# Mutating a minibinder against a molybdate-binding protein

A proline, next to an alanine and a glycine, formed a small nonpolar patch on a loop of the target, the molybdate ABC transporter substrate-binding protein from an Acidobacteriota bacterium. A 63-residue minibinder lay across this patch and its surroundings. Every structure and binding effect described here was computed, not measured.

Target: MRSAGMLTMLAALSLTACGRAPDPGPGVLIVSAASSLTTVVEPLAEAFERDTGIAIELNLAASSTLASQVLAGAPVDVFISADQIQMDRVAAAGLLRPATRTVLLSNQLVVVTPLEPPVLPATSPDVLASFERIAIAEPVAVPAGVYTRAYLESVGLWRRLEDRLVPTRSVRAALVTVESGAVDAGIVYRTDALSSGKVTQVYAVPVADGPEIVYPAAVTAVSSDSAASERLLAYLSGPDARASFESAGFILPKARR

Starting design: RREVEQEETLIRVRDDDGNNVVIIISIFVIRDETWIVIEIYSYDDDDDGDVTVRVRTIHYRRR

Predicted complex (target, then binder):
Amino acid sequence: MRSAGMLTMLAALSLTACGRAPDPGPGVLIVSAASSLTTVVEPLAEAFERDTGIAIELNLAASSTLASQVLAGAPVDVFISADQIQMDRVAAAGLLRPATRTVLLSNQLVVVTPLEPPVLPATSPDVLASFERIAIAEPVAVPAGVYTRAYLESVGLWRRLEDRLVPTRSVRAALVTVESGAVDAGIVYRTDALSSGKVTQVYAVPVADGPEIVYPAAVTAVSSDSAASERLLAYLSGPDARASFESAGFILPKARR
Amino acid sequence: RREVEQEETLIRVRDDDGNNVVIIISIFVIRDETWIVIEIYSYDDDDDGDVTVRVRTIHYRRR
Repeated sequence: MRSAGMLTMLAALSLTACGRAPDPGPGVLIVSAASSLTTVVEPLAEAFERDTGIAIELNLAASSTLASQVLAGAPVDVFISADQIQMDRVAAAGLLRPATRTVLLSNQLVVVTPLEPPVLPATSPDVLASFERIAIAEPVAVPAGVYTRAYLESVGLWRRLEDRLVPTRSVRAALVTVESGAVDAGIVYRTDALSSGKVTQVYAVPVADGPEIVYPAAVTAVSSDSAASERLLAYLSGPDARASFESAGFILPKARR
Repeated sequence: RREVEQEETLIRVRDDDGNNVVIIISIFVIRDETWIVIEIYSYDDDDDGDVTVRVRTIHYRRR
């Protein structure tokens, strides 16, 4: 008889708690974005919140770390990767809303040198053969390094240059290494080159010839507010966001093909 | 304005077999839960294409 009375009291307390429980996740979106996007996503998140009242909490790290956090079950609403590889890891686990997956941005590989000695602009990747030491991001794991290796293989330079390459932990570290003069050149993103006053861009990999550099974004399957999350993606695809991306040196994908 | 509190640590070592091992530990707080995600990359010097990735996760609610 005590068990029946206890169950009744617990049911009544549960109903009271349910009537008072706050709505979990209602006004704050957790957005995991590649740290290479920091300077553009911070002001865009602020503007989005100002315009909509939907708060954003940014989680900024390397795309491989962010993908691993989603795979671990972290309650992320939106994921923005620096490559398809890391987004595909999350997709393969069934952790995206597939219809929301879109490419927000592209970028371009460029070859940079220290300001001194001056190097004349080139029109061919063969300029790389003139450098003794070339900084790159780690080509096994770091997106910029993976893109760099794919390009150099596609133009037949990977084996020729392999013993001249100086792998660094990140594309940012590659840039710093060039700025310091510790190497003769580096392969980085156009956005990295534009952000630095201490390097000269001497060659741009034509977009048509380079790897398809893309920043995919998607709503996760575990999002607490998929409607607000899709609204954010629409904003990031919209004209204000596109102007901000272009001003920072990102390449905008074609609107439709 | 609002950012997830996050700390990353990168450790580079060699294992007993001479393989390169890169360990990335991220500690972050989302919705009052603390997460520790450990990524372990393992590869040898001769094969840039064969990277093994293992992930370990610990999480708990902060009290």

The proline was target P75. The site also included a helix carrying T65 through A72, a strand around L58, and loops bearing V140 and R169. Each trial mutated the current lead, initially the starting design.

## Trial 1: V4R, E39L and V51I

Binder V4 lay along target E57, L58 and N59, E39 hydrogen-bonded to target T65 and S68, and V51 touched target V140. The triple mutant was likely a much poorer binder than the current lead. No reliable pose emerged, so the loss could not be traced to any one mutation.

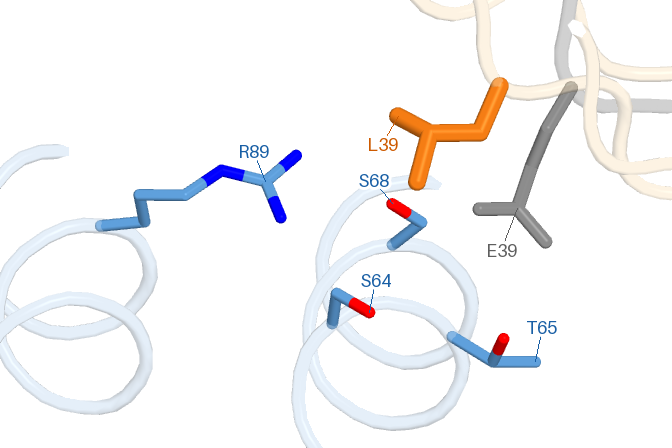
Binder E39L near target S64, T65, S68 and R89, with the old side chain gray, the new one orange and target residues blue. Dashes in these pictures mark polar contacts in a single prediction; the description keeps to bonds found in a majority of the models.

## Trial 2: E3R

Binder E3 sat near the like charge of target E42. With E3R made, predicted binding was comparable. The arginine formed a salt bridge with target E42 and rested on L60. These contacts did not explain the absence of a gain, and the mutation was not kept.

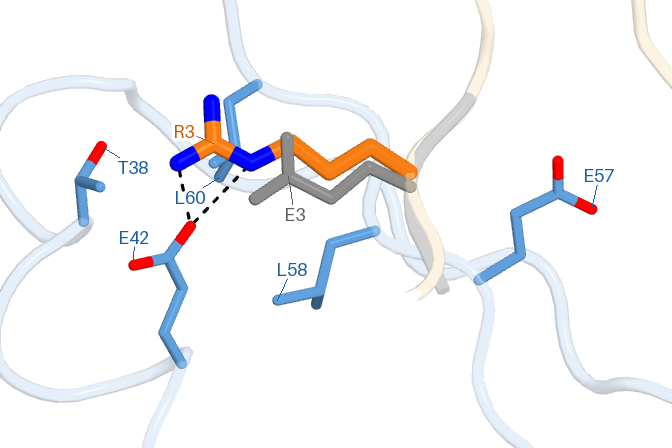
Binder E3R near target E42, L58 and L60.

## Trial 3: W35S, E39N and T57D

Binder W35 covered target G73, A74 and P75, E39 bonded to target T65 and S68, and T57 touched target A72. Following these mutations, the modelled complex showed greatly impaired binding. The pose shifted, S35 made no lasting contact, N39 retained the S68 bond, and D57 only grazed the helix. Uncovering the proline patch was one plausible cost.

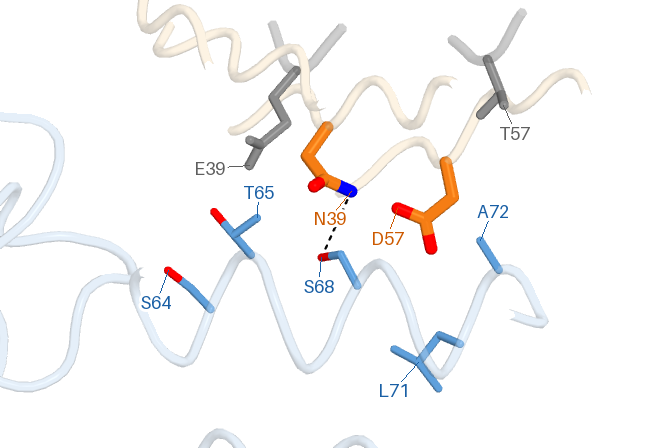
Binder E39N and T57D near target T65, S68, L71 and A72.

## Trial 4: Y43R

Binder Y43 only brushed target E138. Y43R gave a binder likely on par with the current lead, and was not retained. The arginine lay against target R149, where like charges may have offset the added contact. Elsewhere, binder Y41 gained a hydrogen bond to target R89, while binder E39 lost its bond to T65.

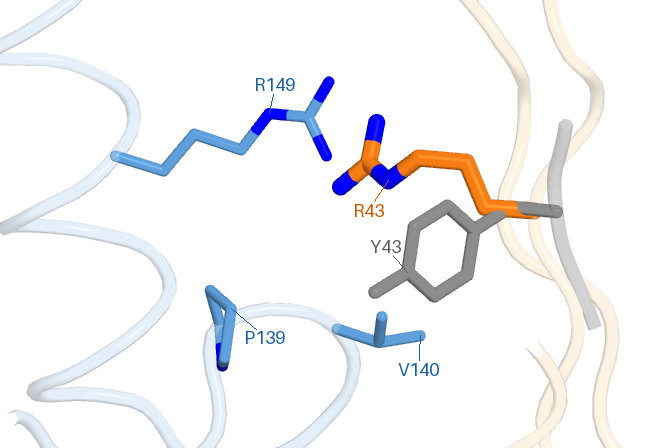
Binder Y43R near target P139, V140 and R149, with the old binder laid onto the new pose.

## Trial 5: R2Y, E3Y and V4Y

Binder R2 and V4 paired their backbones with target L58, while E3 faced target E42. With three tyrosines here, binding was expected to be poorer. The backbone bonds survived, and Y2 and Y4 reached the target stretch from A21 to P24, but Y3 scarcely met L58. The added contacts left the decline unexplained.

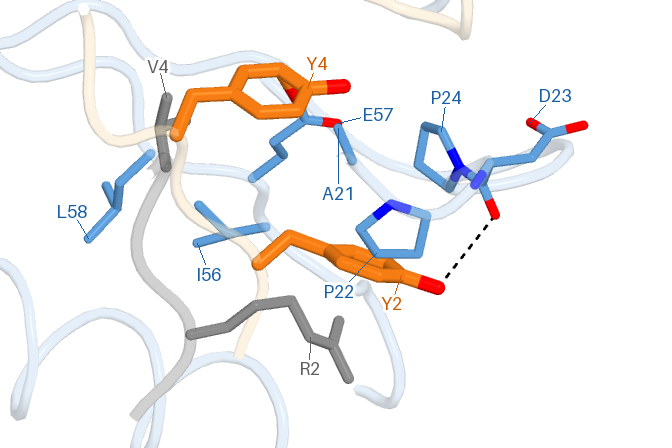
Binder R2Y and V4Y near target A21, P22, P24, E57 and L58.

## Trial 6: T57L

Binder T57 rested on target A72. Following T57L, the complex showed improved predicted binding, and this design became the current lead. The leucine lay against target S68 and L71, suggesting that a longer, nonpolar side chain covered this helix face better. Farther away, binder V53 replaced V51 on target V140, and the backbone of binder D47 bonded to target R159.

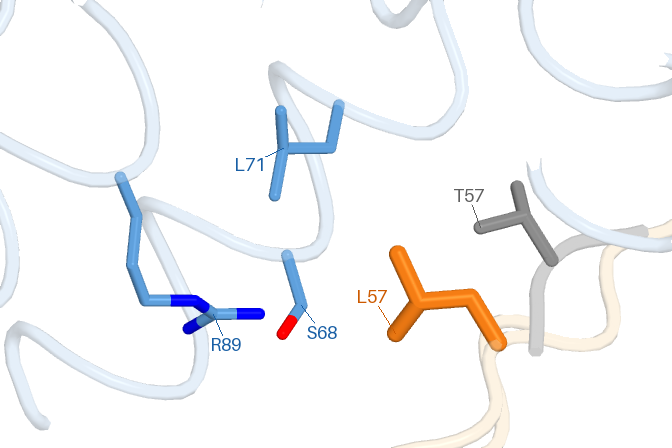
Binder T57L near target S68, L71 and R89, with the old binder laid onto the new pose.

## Trial 7: F28I, I30L and V51L

Binder F28 contacted target Q69 and A74, binder I30 met target I30 and P75, and V51 skimmed target R149. These mutations likely made a poorer binder than the current lead. L30 kept the same partners and L51 settled on R149, but I28 exchanged target A74 for N59. Losing the aromatic ring beside the proline patch may have contributed.

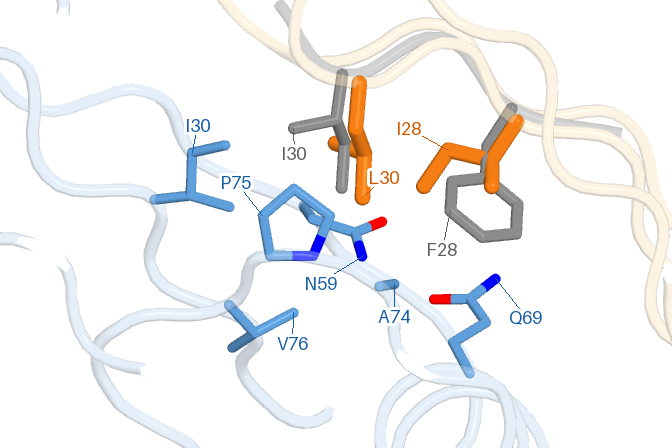
Binder I30L and F28I near target I30, N59, Q69, A74 and P75.

## Trial 8: Y41F, L57F and I58N

Binder Y41 lay on target V140 and A141, L57 lay on target S68 and L71, and I58 had no stable partner. Once all three were mutated, binding was likely to be poorer. In a shifted pose, F41 kept only A141, F57 left the helix, and N58 met target A72. A rigid ring perhaps fitted position 57 less well than leucine, though its effect was not isolated.

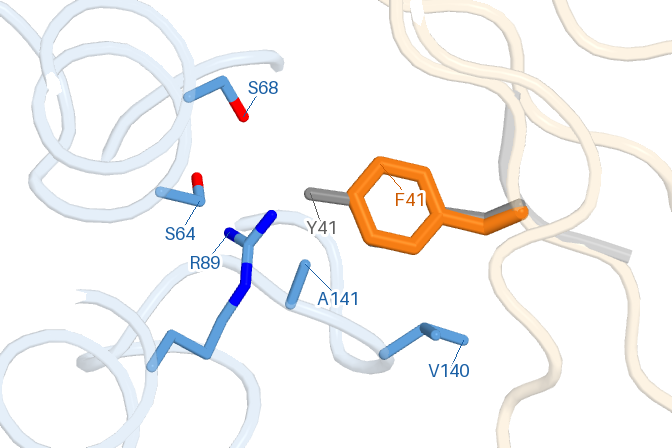
Binder Y41F near target R89, V140 and A141.

## Trial 9: F28N, V37L and E39T

Binder F28 touched target Q69 and A74, V37 touched target S68 and Q69, and E39 bonded to target T65 and S68. Following the mutations, computed binding was severely impaired. The binder could not be placed with confidence, leaving no contacts to interpret. Changing three residues over the same helix may have spoiled their joint fit.

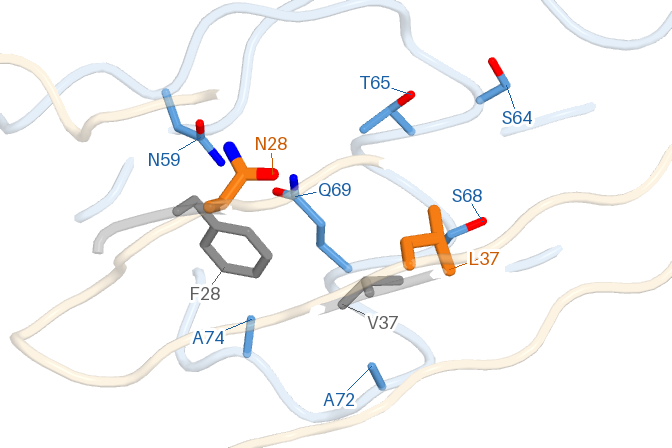
Binder V37L and F28N near target S68, Q69 and A74, with the variant laid onto the earlier design's pose.

## Trial 10: V4Q, I30L and H59Y

Binder V4 lined the target strand, binder I30 met target I30 and P75, and H59 leaned on target A72. The variant was likely a far poorer binder than the current lead. Q4 preserved the backbone pairing, but the pose moved, L30 lost P75, Y59 disengaged, and binder S26 lost its bond to target Q69. These scattered losses suggested a poorer overall fit.

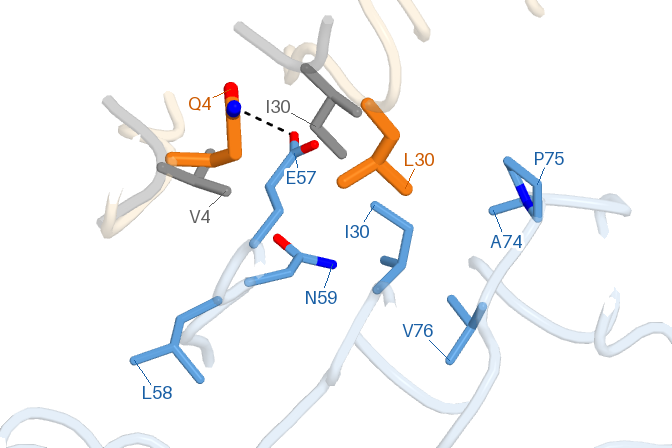
Binder I30L and V4Q near target I30, E57, L58, N59 and P75.

## Trial 11: R1M, Y41K and V55A

Binder R1 formed a salt bridge with target E46, Y41 covered target V140 and A141, and V55 grazed target R89. With these mutations made, binding was predicted to be poorer. M1 nestled among target E42, E46, E49, I56 and L58, but K41 and A55 held no contact. The pose shifted, and binder L10 and R12 lost contacts around target R169 and E138. Removing the ring at position 41 possibly loosened that end of the interface.

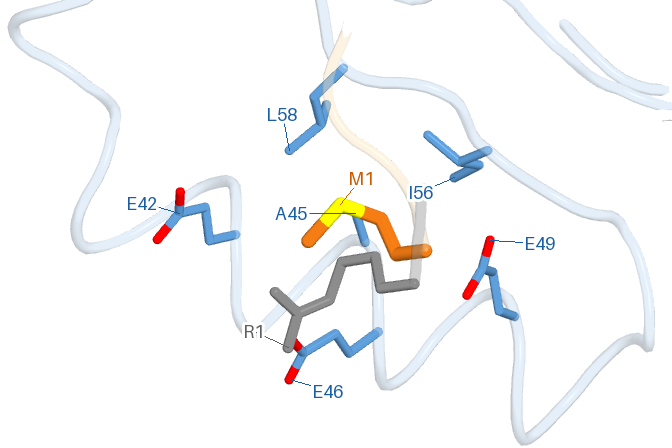
Binder R1M near target E42, E46, E49, I56 and L58, with the old binder laid onto the new pose.

## Trial 12: W35H

Binder W35 spanned target G73, A74 and P75. Following W35H, the modelled complex showed impaired binding. Histidine only just reached P75. Because this mutation stood alone, it gave the clearest sign that the patch suited tryptophan, probably because its broad ring covered backbone and small side chains that the smaller, more polar histidine could not.

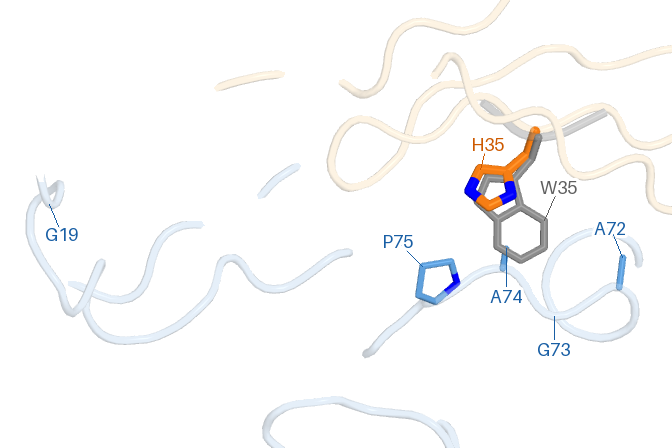
Binder W35H near target G73, A74 and P75.

## Trial 13: L10E, I30V and V37E

Binder L10 rested on target E138 and R169, binder I30 on target I30 and P75, and V37 on target S68 and Q69. The result was likely a much poorer binder than the current lead. With no dependable pose, the cause stayed uncertain, although burying carboxylates in place of two hydrophobic side chains could have been costly.

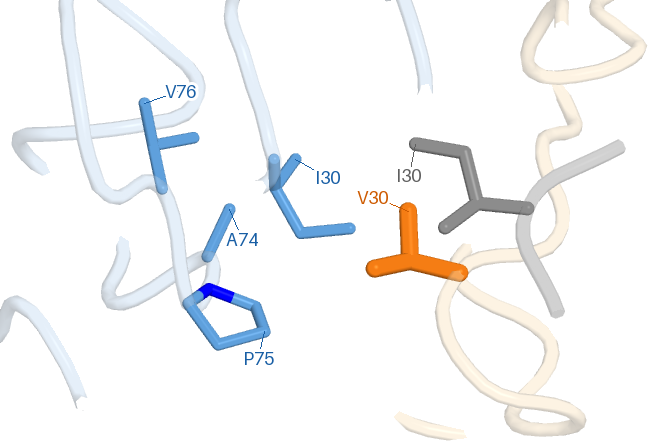
Binder I30V near target I30, A74, P75 and V76.

## Trial 14: E8F

Binder E8 hydrogen-bonded to target T65 and lay against R169. With E8F made, binding was likely to be poorer. The phenylalanine touched target A61 and R169 but could not bond to T65. A spot between a hydroxyl and a positive charge apparently suited a carboxylate better than a nonpolar ring.

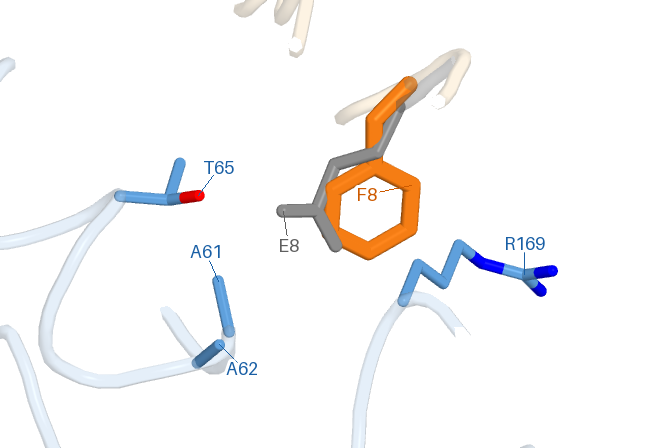
Binder E8F near target A61, T65 and R169.

## Trial 15: E3R, E8D and E39T

Binder E3 faced target E42, E8 contacted target T65 and R169, and E39 bonded to target T65 and S68. Following these mutations, the complex showed improved predicted binding, and all three joined T57L in the current lead. R3 formed a salt bridge with E42, D8 kept the T65 bond and added a salt bridge to R169, and T39 bonded to S68. Binder V37 and L57 also reached target A72, and Y41 bonded to target R89.

Since E3R alone had been neutral in the starting design, the D8 salt bridge was a plausible contributor, but no trial isolated it. E39T had also appeared in trial 9, so its company evidently mattered.

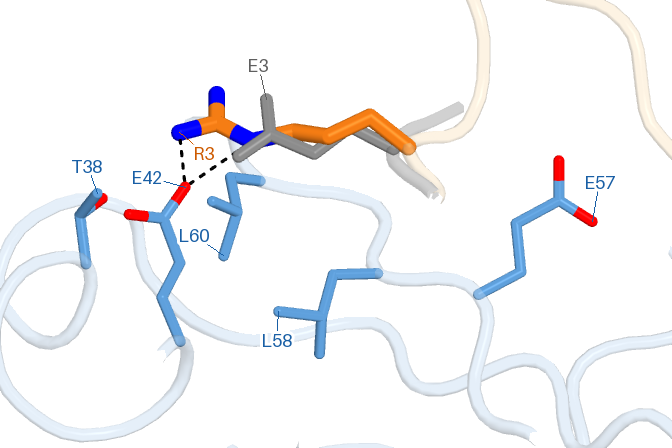
Binder E3R near target T38, E42 and L60.

## Trial 16: R1V, R2M and D45N

Binder R1 formed a salt bridge with target E49, R2 lay along target E57 and L58, and D45 sat near the like charge of target E162. This variant was likely on par with the current lead, and was not kept. V1 tucked against target A45, I56 and their neighbours, M2 added a backbone bond to target I56, and N45 made no lasting contact. New packing and reduced repulsion may have balanced the lost salt bridge.

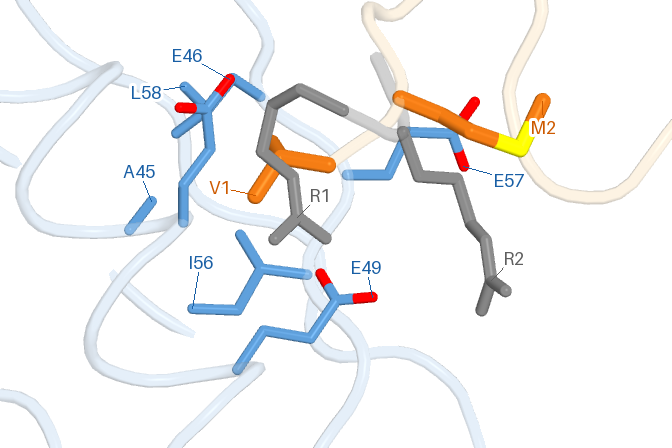
Binder R1V and R2M near target A45, E49, I56 and L58, with the old binder laid onto the new pose.

## The final design and what the target favored

The best predicted binder came from trial 15 and carried E3R, E8D, E39T and T57L.

Final design: RRRVEQEDTLIRVRDDDGNNVVIIISIFVIRDETWIVITIYSYDDDDDGDVTVRVRLIHYRRR

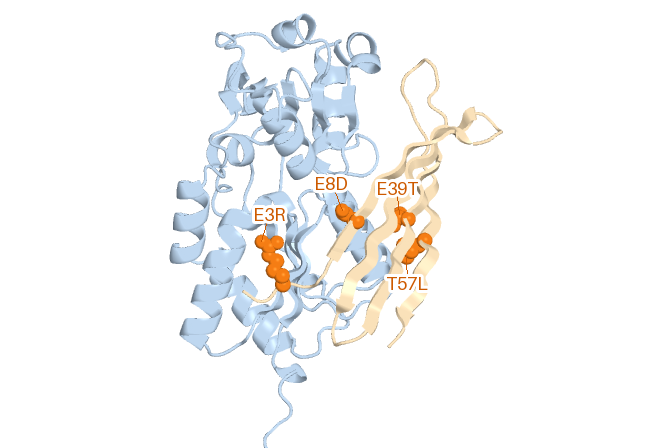
The whole final complex, with the target pale blue, the binder pale orange and side chains that differ from the start as orange spheres.

The predictions favored hydrophobic cover over the target's proline patch and adjoining helix, supplied by binder F28, I30, W35, V37 and L57. Single mutations supported tryptophan over histidine at position 35 and leucine over threonine at 57. Evidence for the others, and for binder Y41 on target V140 and A141, came from combined mutations.

Around this core, the models favored an acidic side chain at binder position 8 for target T65 and R169. The best design also had a hydrogen-bonding threonine at 39 for target S68, an arginine at 3 for target E42, and backbone pairing from positions 2 and 4 to target L58. Binder positions 1, 2, 3, 43 and 45 tolerated some change.

The predictions disfavored shrinking W35 or putting phenylalanine at position 8. Less certainly, they argued against enlarging V4, removing the rings at 28 and 41, or placing acidic side chains at 10, 37 and 57.